# A nanobody against an acidic helix of an Smr domain

A glutamate flanked by other acidic side chains marks the middle of the helical site considered here. The target was an Smr domain-containing protein from unclassified Gammaproteobacteria, possibly a single domain of it, and the binder was a nanobody (VHH). All structures and effects on binding were computed, and none has been tested by experiment.

Target sequence: MKRFQERGIECLDLHGVRHHEVEEVVLDFCLSQQNFIPLKIICGNSKKMIDLCEKSLNNSEITYQMQRYGIILITKI

Starting nanobody: QVQLQESGGGVVGPGGSLRLACAFSGRTDGILIAAWFRQTPGEERDFVAAILSGSGRTSYGDFVEGRFTITRDNAKNTVNLQMNFLKPEDTADYYCAAVATTSSGKHKLYWGQGTQVTVSS

Residues are numbered sequentially along each chain, not by an antibody scheme. Initially, the binder's CDR2 faced target E21, E24 and D28, its CDR1 touched target E23, L27 and D28, and its CDR3 reached target N59 and S60. Framework residues F37 and F47 rested on target L31 and S32, respectively. Each trial mutated the parent, meaning the best design up to that point.

## Trial 1: L52M

With L52M in the sequence, predicted affinity was higher. In CDR2, leucine had packed against target E24 and D28, and methionine also reached target V25. Its longer, unbranched side chain probably fitted the helix surface more easily. M52 was carried forward.

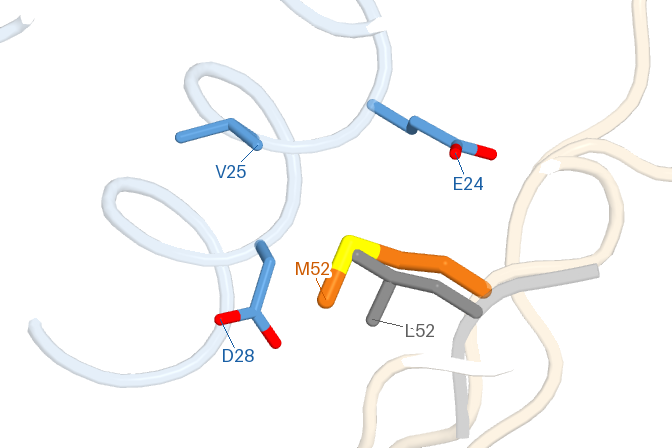
L52M beside target E24, V25 and D28, with the old side chain in gray, the new one in orange and target residues in blue. Only one of the repeated predictions is pictured each time, with dashes for its possible hydrogen bonds; only those that persist from model to model count as bonds in the text.

## Trial 2: G54L

Compared with the parent, G54L produced tighter predicted binding. Leucine kept this CDR2 position's backbone hydrogen bond to target E24 and added packing against the same residue. A glutamate has nonpolar carbons beneath its charged tip, which leucine may have covered. Binder G105 also gained a backbone hydrogen bond to target N59. L54 was retained.

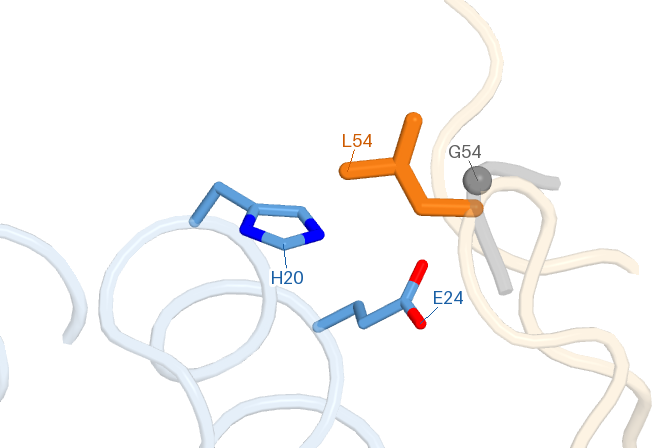
G54L with target H20 and E24.

## Trial 3: M52L and L54S

After M52L and L54S, modeled binding deteriorated sharply. Position 52 lost target V25, and S54 kept the backbone bond to target E24 but no longer packed against it. Neighboring binder S55 also lost its side-chain hydrogen bond to E24. CDR2 appeared to have loosened as a whole, and the parent was kept.

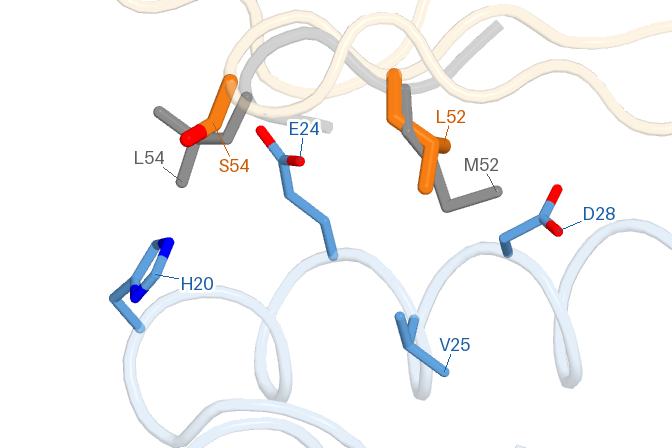
M52L and L54S with target H20, E24, V25 and D28.

## Trial 4: I33T

When I33T was applied, predicted binding went down. In CDR1, isoleucine had spanned target L27 and D28, whereas the smaller, more polar threonine touched only L27. New packing of binder V99 on target L27 apparently did not compensate, and I33 stayed.

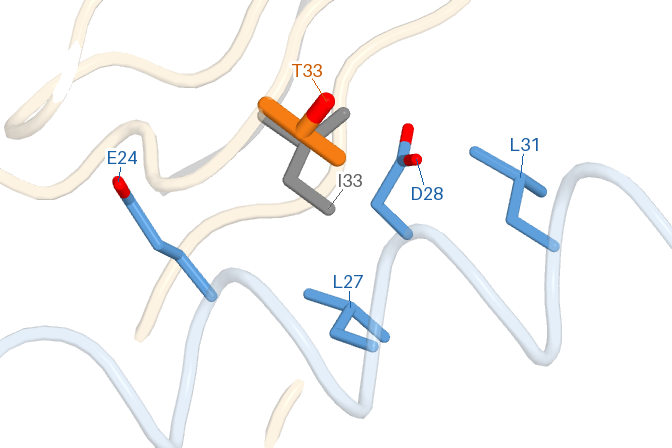
I33T with target E24, L27, D28 and L31.

## Trial 5: S59D and H107R

The S59D/H107R variant was predicted to bind the target better. In CDR2, D59 exchanged serine's hydrogen bond to target D28 for a salt bridge with target R3, while packing against D28 despite their like charges. In CDR3, R107 replaced histidine's hydrogen bond to target E23 with a salt bridge. It kept the backbone bond to target N59 but lost the hydrogen bond to S60 and the packing on L27 and S56.

Either charge pair could have contributed, and both mutations entered the parent. Binder M52 no longer touched target V25, so that contact seemed dispensable.

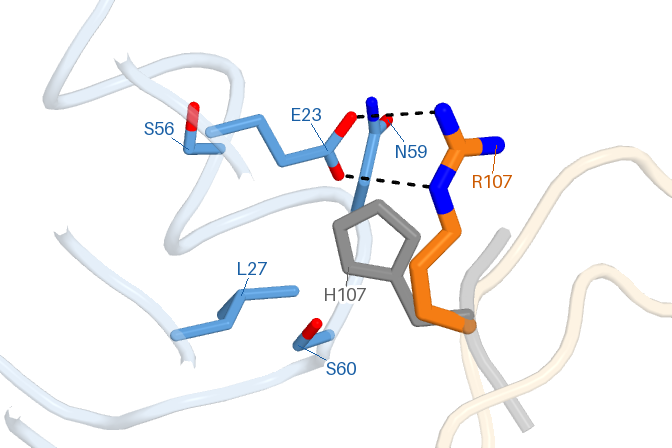
H107R with target E23, L27, S56, N59 and S60.

## Trial 6: M52L and D59S

Once M52L and D59S were introduced, computed affinity was lower. Leucine touched target E24 and D28 just as methionine had. Serine recovered its hydrogen bond to target D28 but gave up the salt bridge with R3. That loss was a plausible cause, although leucine had already fared less well than methionine in trial 1. Neither reversion was kept.

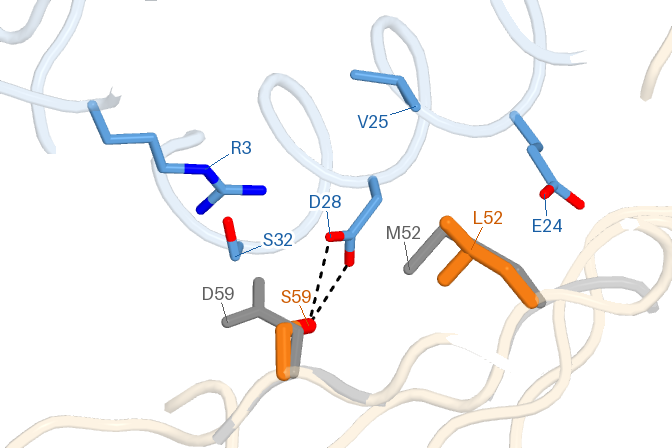
M52L and D59S with target R3, E24, V25, D28 and S32.

## Trial 7: A35E and S55Y

Relative to the parent, A35E with S55Y gave much looser predicted binding. In CDR1, A35 had only grazed target L31; glutamate packed against it but brought negative charge near target D28. In CDR2, tyrosine gained packing and a hydrogen bond with target H20 but lost serine's hydrogen bonding to E24. Repulsion, lost bonding or both could have been responsible, and the pair was discarded.

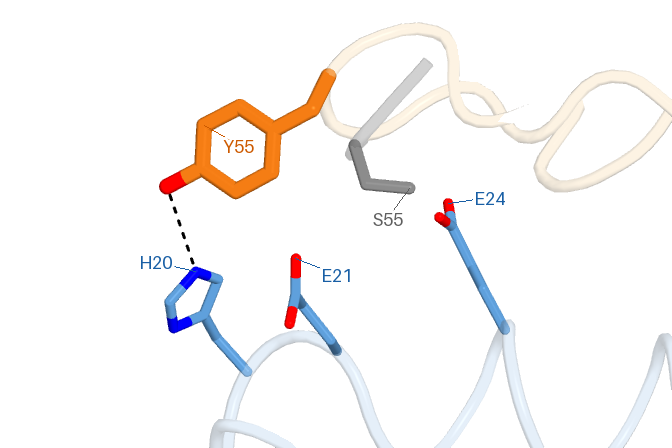
S55Y with target H20, E21 and E24.

## Trial 8: G105A

Following G105A, modeled binding remained comparable. Both glycine and alanine at this CDR3 position merely brushed target N59, so the added methyl group probably had little to engage. The parent was unchanged.

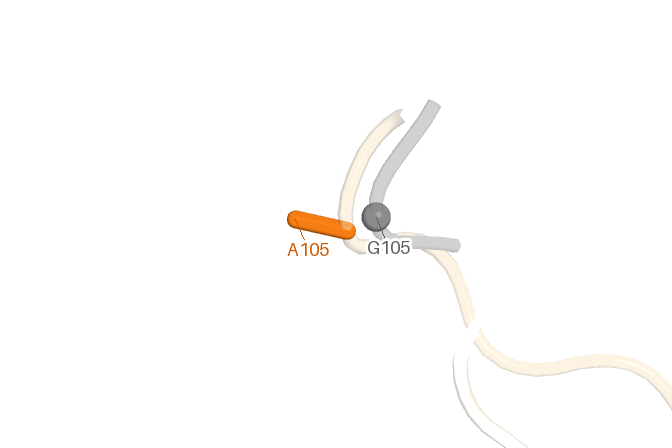
G105A, with no target residue close enough to be drawn.

## Trial 9: L54F and R107I

When L54F and R107I were applied, predicted binding stayed about flat. L54, which now offered only its backbone bond to target E24, became a phenylalanine that also packed on target H20, E21 and E24. I107 lost the salt bridge with target E23, gained packing on L27 and kept the backbone bond to N59. The mutations may have been individually neutral or may have offset each other. Neither was adopted.

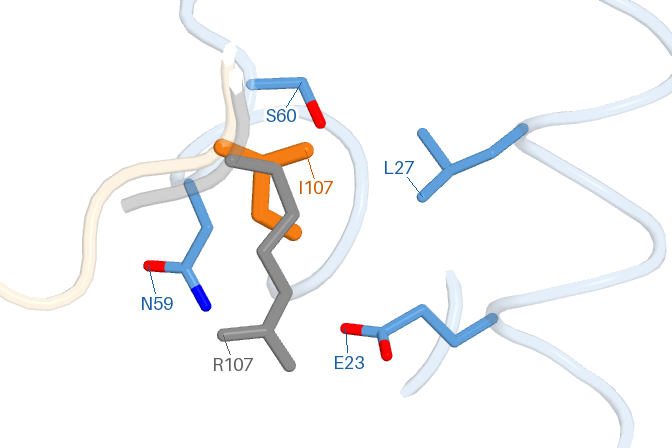
R107I with target E23, L27, N59 and S60.

## Trial 10: L54G and K106G

The L54G/K106G variant bound the target worse in the prediction. G54 preserved the backbone bond to target E24, while in CDR3, G106 lost nearly all of lysine's contact with target N59. Glycines may also have made the loops more flexible. The result agreed with trial 2 but did not isolate the role of K106, and the parent stood.

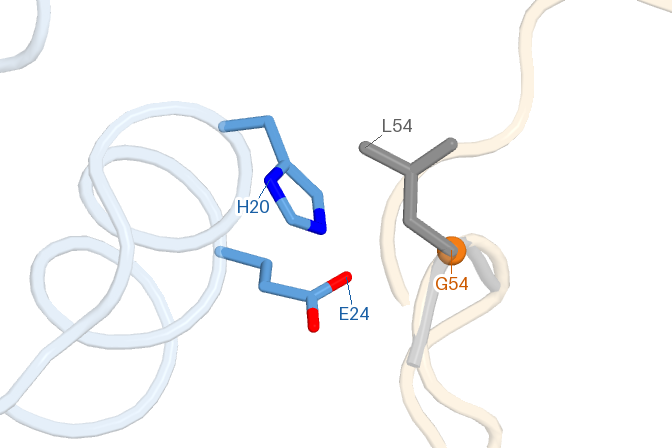
L54G with target H20 and E24.

## Trial 11: S55D

With S55D in place, expected affinity was lower. Serine had packed on target E21 and hydrogen-bonded to E24 through both backbone and side chain. Aspartate lost these interactions and placed a negative charge near both glutamates. Unlike a hydroxyl, its carboxylate could not donate a hydrogen bond to them, which probably added to the cost of repulsion. S55 was kept.

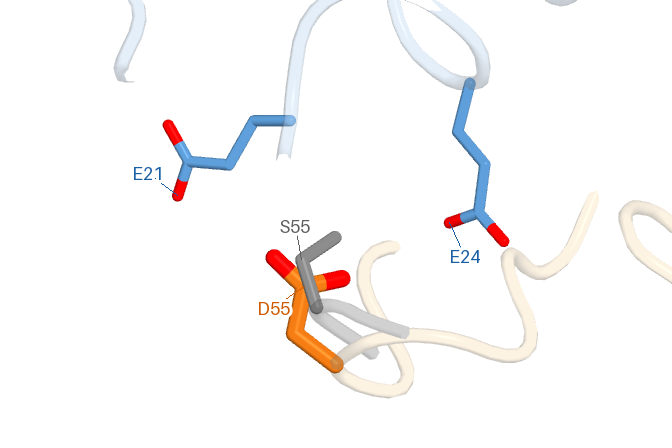
S55D with target E21 and E24.

## Trial 12: I33H

Compared with the parent, I33H produced far looser predicted binding. The complex could not be modeled reliably, so no new contacts could be assigned. A polar ring may have fitted poorly where isoleucine lay against target L27 and D28. As with threonine, the mutation was rejected.

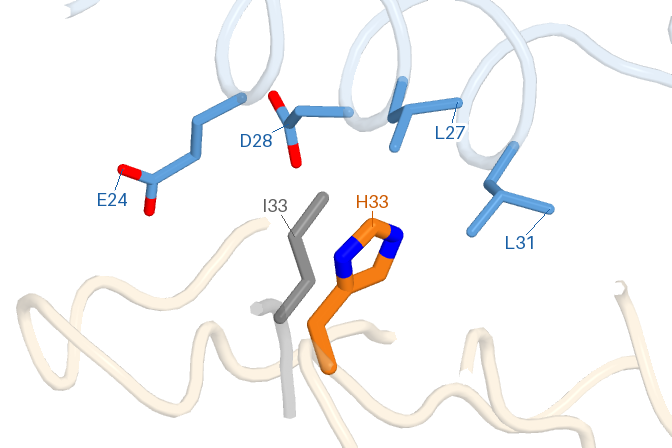
I33H with target E24, L27, D28 and L31.

## Trial 13: M52W

After M52W, modeled binding deteriorated greatly, and the nanobody had no dependable placement on the target. The space beside target E24 and D28 had accepted leucine and methionine but was perhaps too tight for a rigid indole. M52 remained.

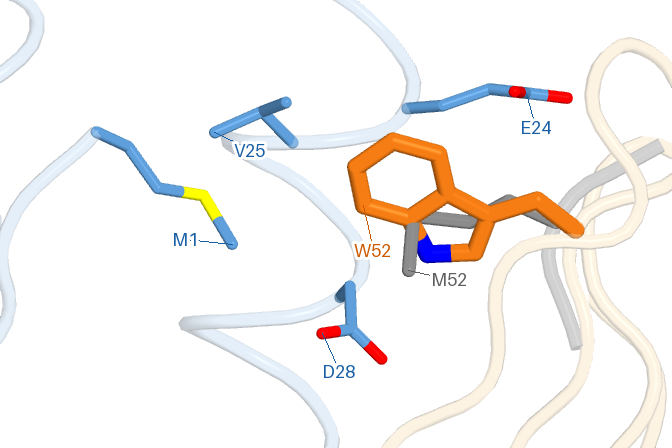
M52W with target M1, E24, V25 and D28.

## Trial 14: R107T

When R107T was applied, computed binding stayed roughly level. Threonine lost the salt bridge with target E23 and the packing on N59, but still touched S60 and made the backbone bond to N59. Elsewhere, binder S53 gained a backbone bond to target E24. The salt bridge therefore appeared optional, hinting that D59 had mattered more in trial 5. With no clear gain, R107 stayed.

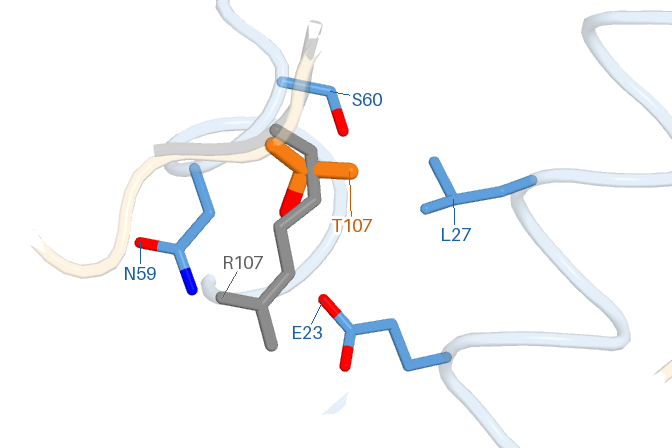
R107T with target E23, L27, N59 and S60.

## Trial 15: M52R and S55Y

The M52R/S55Y variant was predicted to bind far worse, and its bound position was uncertain. Arginine might seem suited to target E24 and D28, but its charged end may not have fitted where methionine packed. Tyrosine also removed the serine hydroxyl that had bonded to E24. The effects could not be separated, and both mutations were dropped.

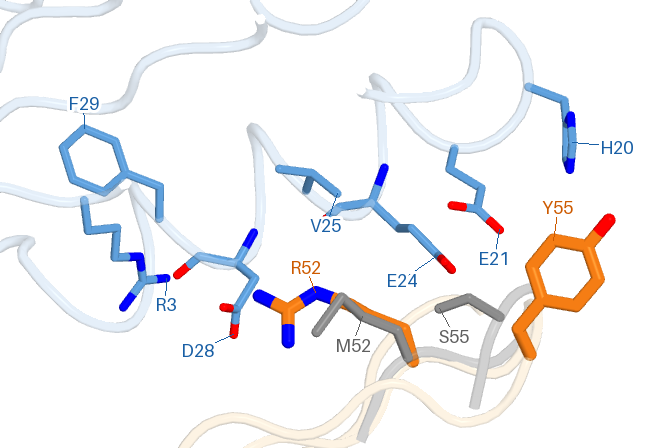
M52R and S55Y laid onto the parent's pose, with target R3, H20, E21, E24, V25, D28 and F29.

## Trial 16: D59E

Once D59E was in the sequence, predicted affinity was lower. Glutamate kept the salt bridge with target R3 and the like-charge encounter with D28, but lost aspartate's packing against D28. Charge alone was apparently insufficient, and the shorter side chain probably fitted better. D59 was retained.

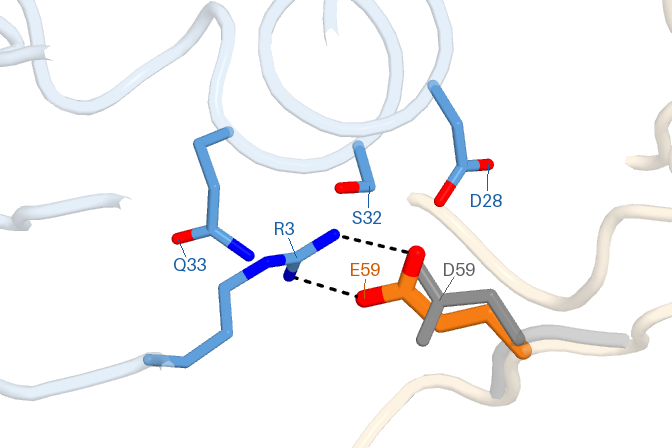
D59E with target R3, D28, S32 and Q33.

## Trial 17: L54F and D59A

Against the parent, L54F with D59A gave much looser modeled binding. F54 again packed on target H20, E21 and E24, while A59 lost the salt bridge with target R3 and scarcely reached D28. Because F54 had been tolerated in trial 9, albeit alongside another mutation, losing aspartate was the likelier cause. The parent was kept.

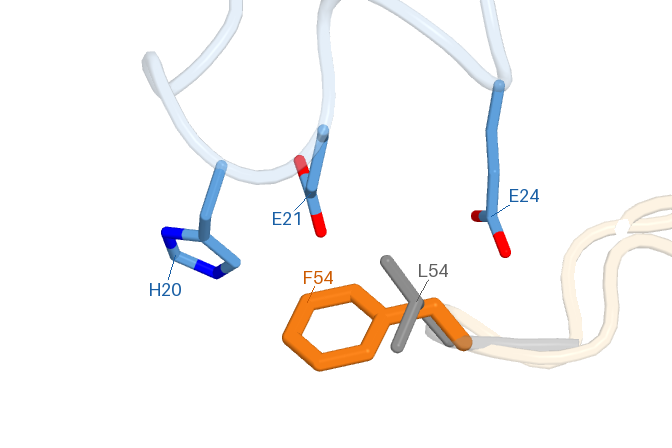
L54F with target H20, E21 and E24.

## The resulting design and the target's preferences

The best design came from trial 5 and carried L52M, G54L, S59D and H107R. Its interface was modeled with confidence, and its predicted binding was far better than that of the starting nanobody.

Final nanobody: QVQLQESGGGVVGPGGSLRLACAFSGRTDGILIAAWFRQTPGEERDFVAAIMSLSGRTDYGDFVEGRFTITRDNAKNTVNLQMNFLKPEDTADYYCAAVATTSSGKRKLYWGQGTQVTVSS

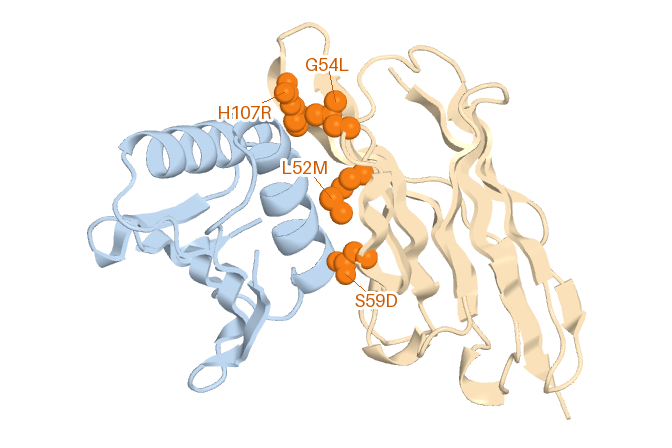
The whole final complex, with the target in pale blue, the binder in pale orange and the side chains that differ from the start as orange spheres.

The predictions favored a close fit to the target's acidic helix, chiefly through CDR2. They preferred flexible methionine at binder position 52, leucine over glycine at 54, and serine at 55 to hydrogen-bond with target E24. Binder position 59 did best with a short acidic side chain paired with target R3, and position 33 with isoleucine against target L27 and D28. Binder position 107 was more permissive, with every residue tried keeping the backbone bond to target N59. Binder F37, F47 and the R57 salt bridge to target E21 persisted but were never varied.

The predictions argued against tryptophan at binder position 52, threonine or histidine at 33, and negative charge at 55. Glutamate at 35, arginine at 52 and tyrosine at 55 were also suspect, although tested only in pairs. On this acidic surface, the models favored acidic side chains only where a basic partner lay within reach and the length was a good fit.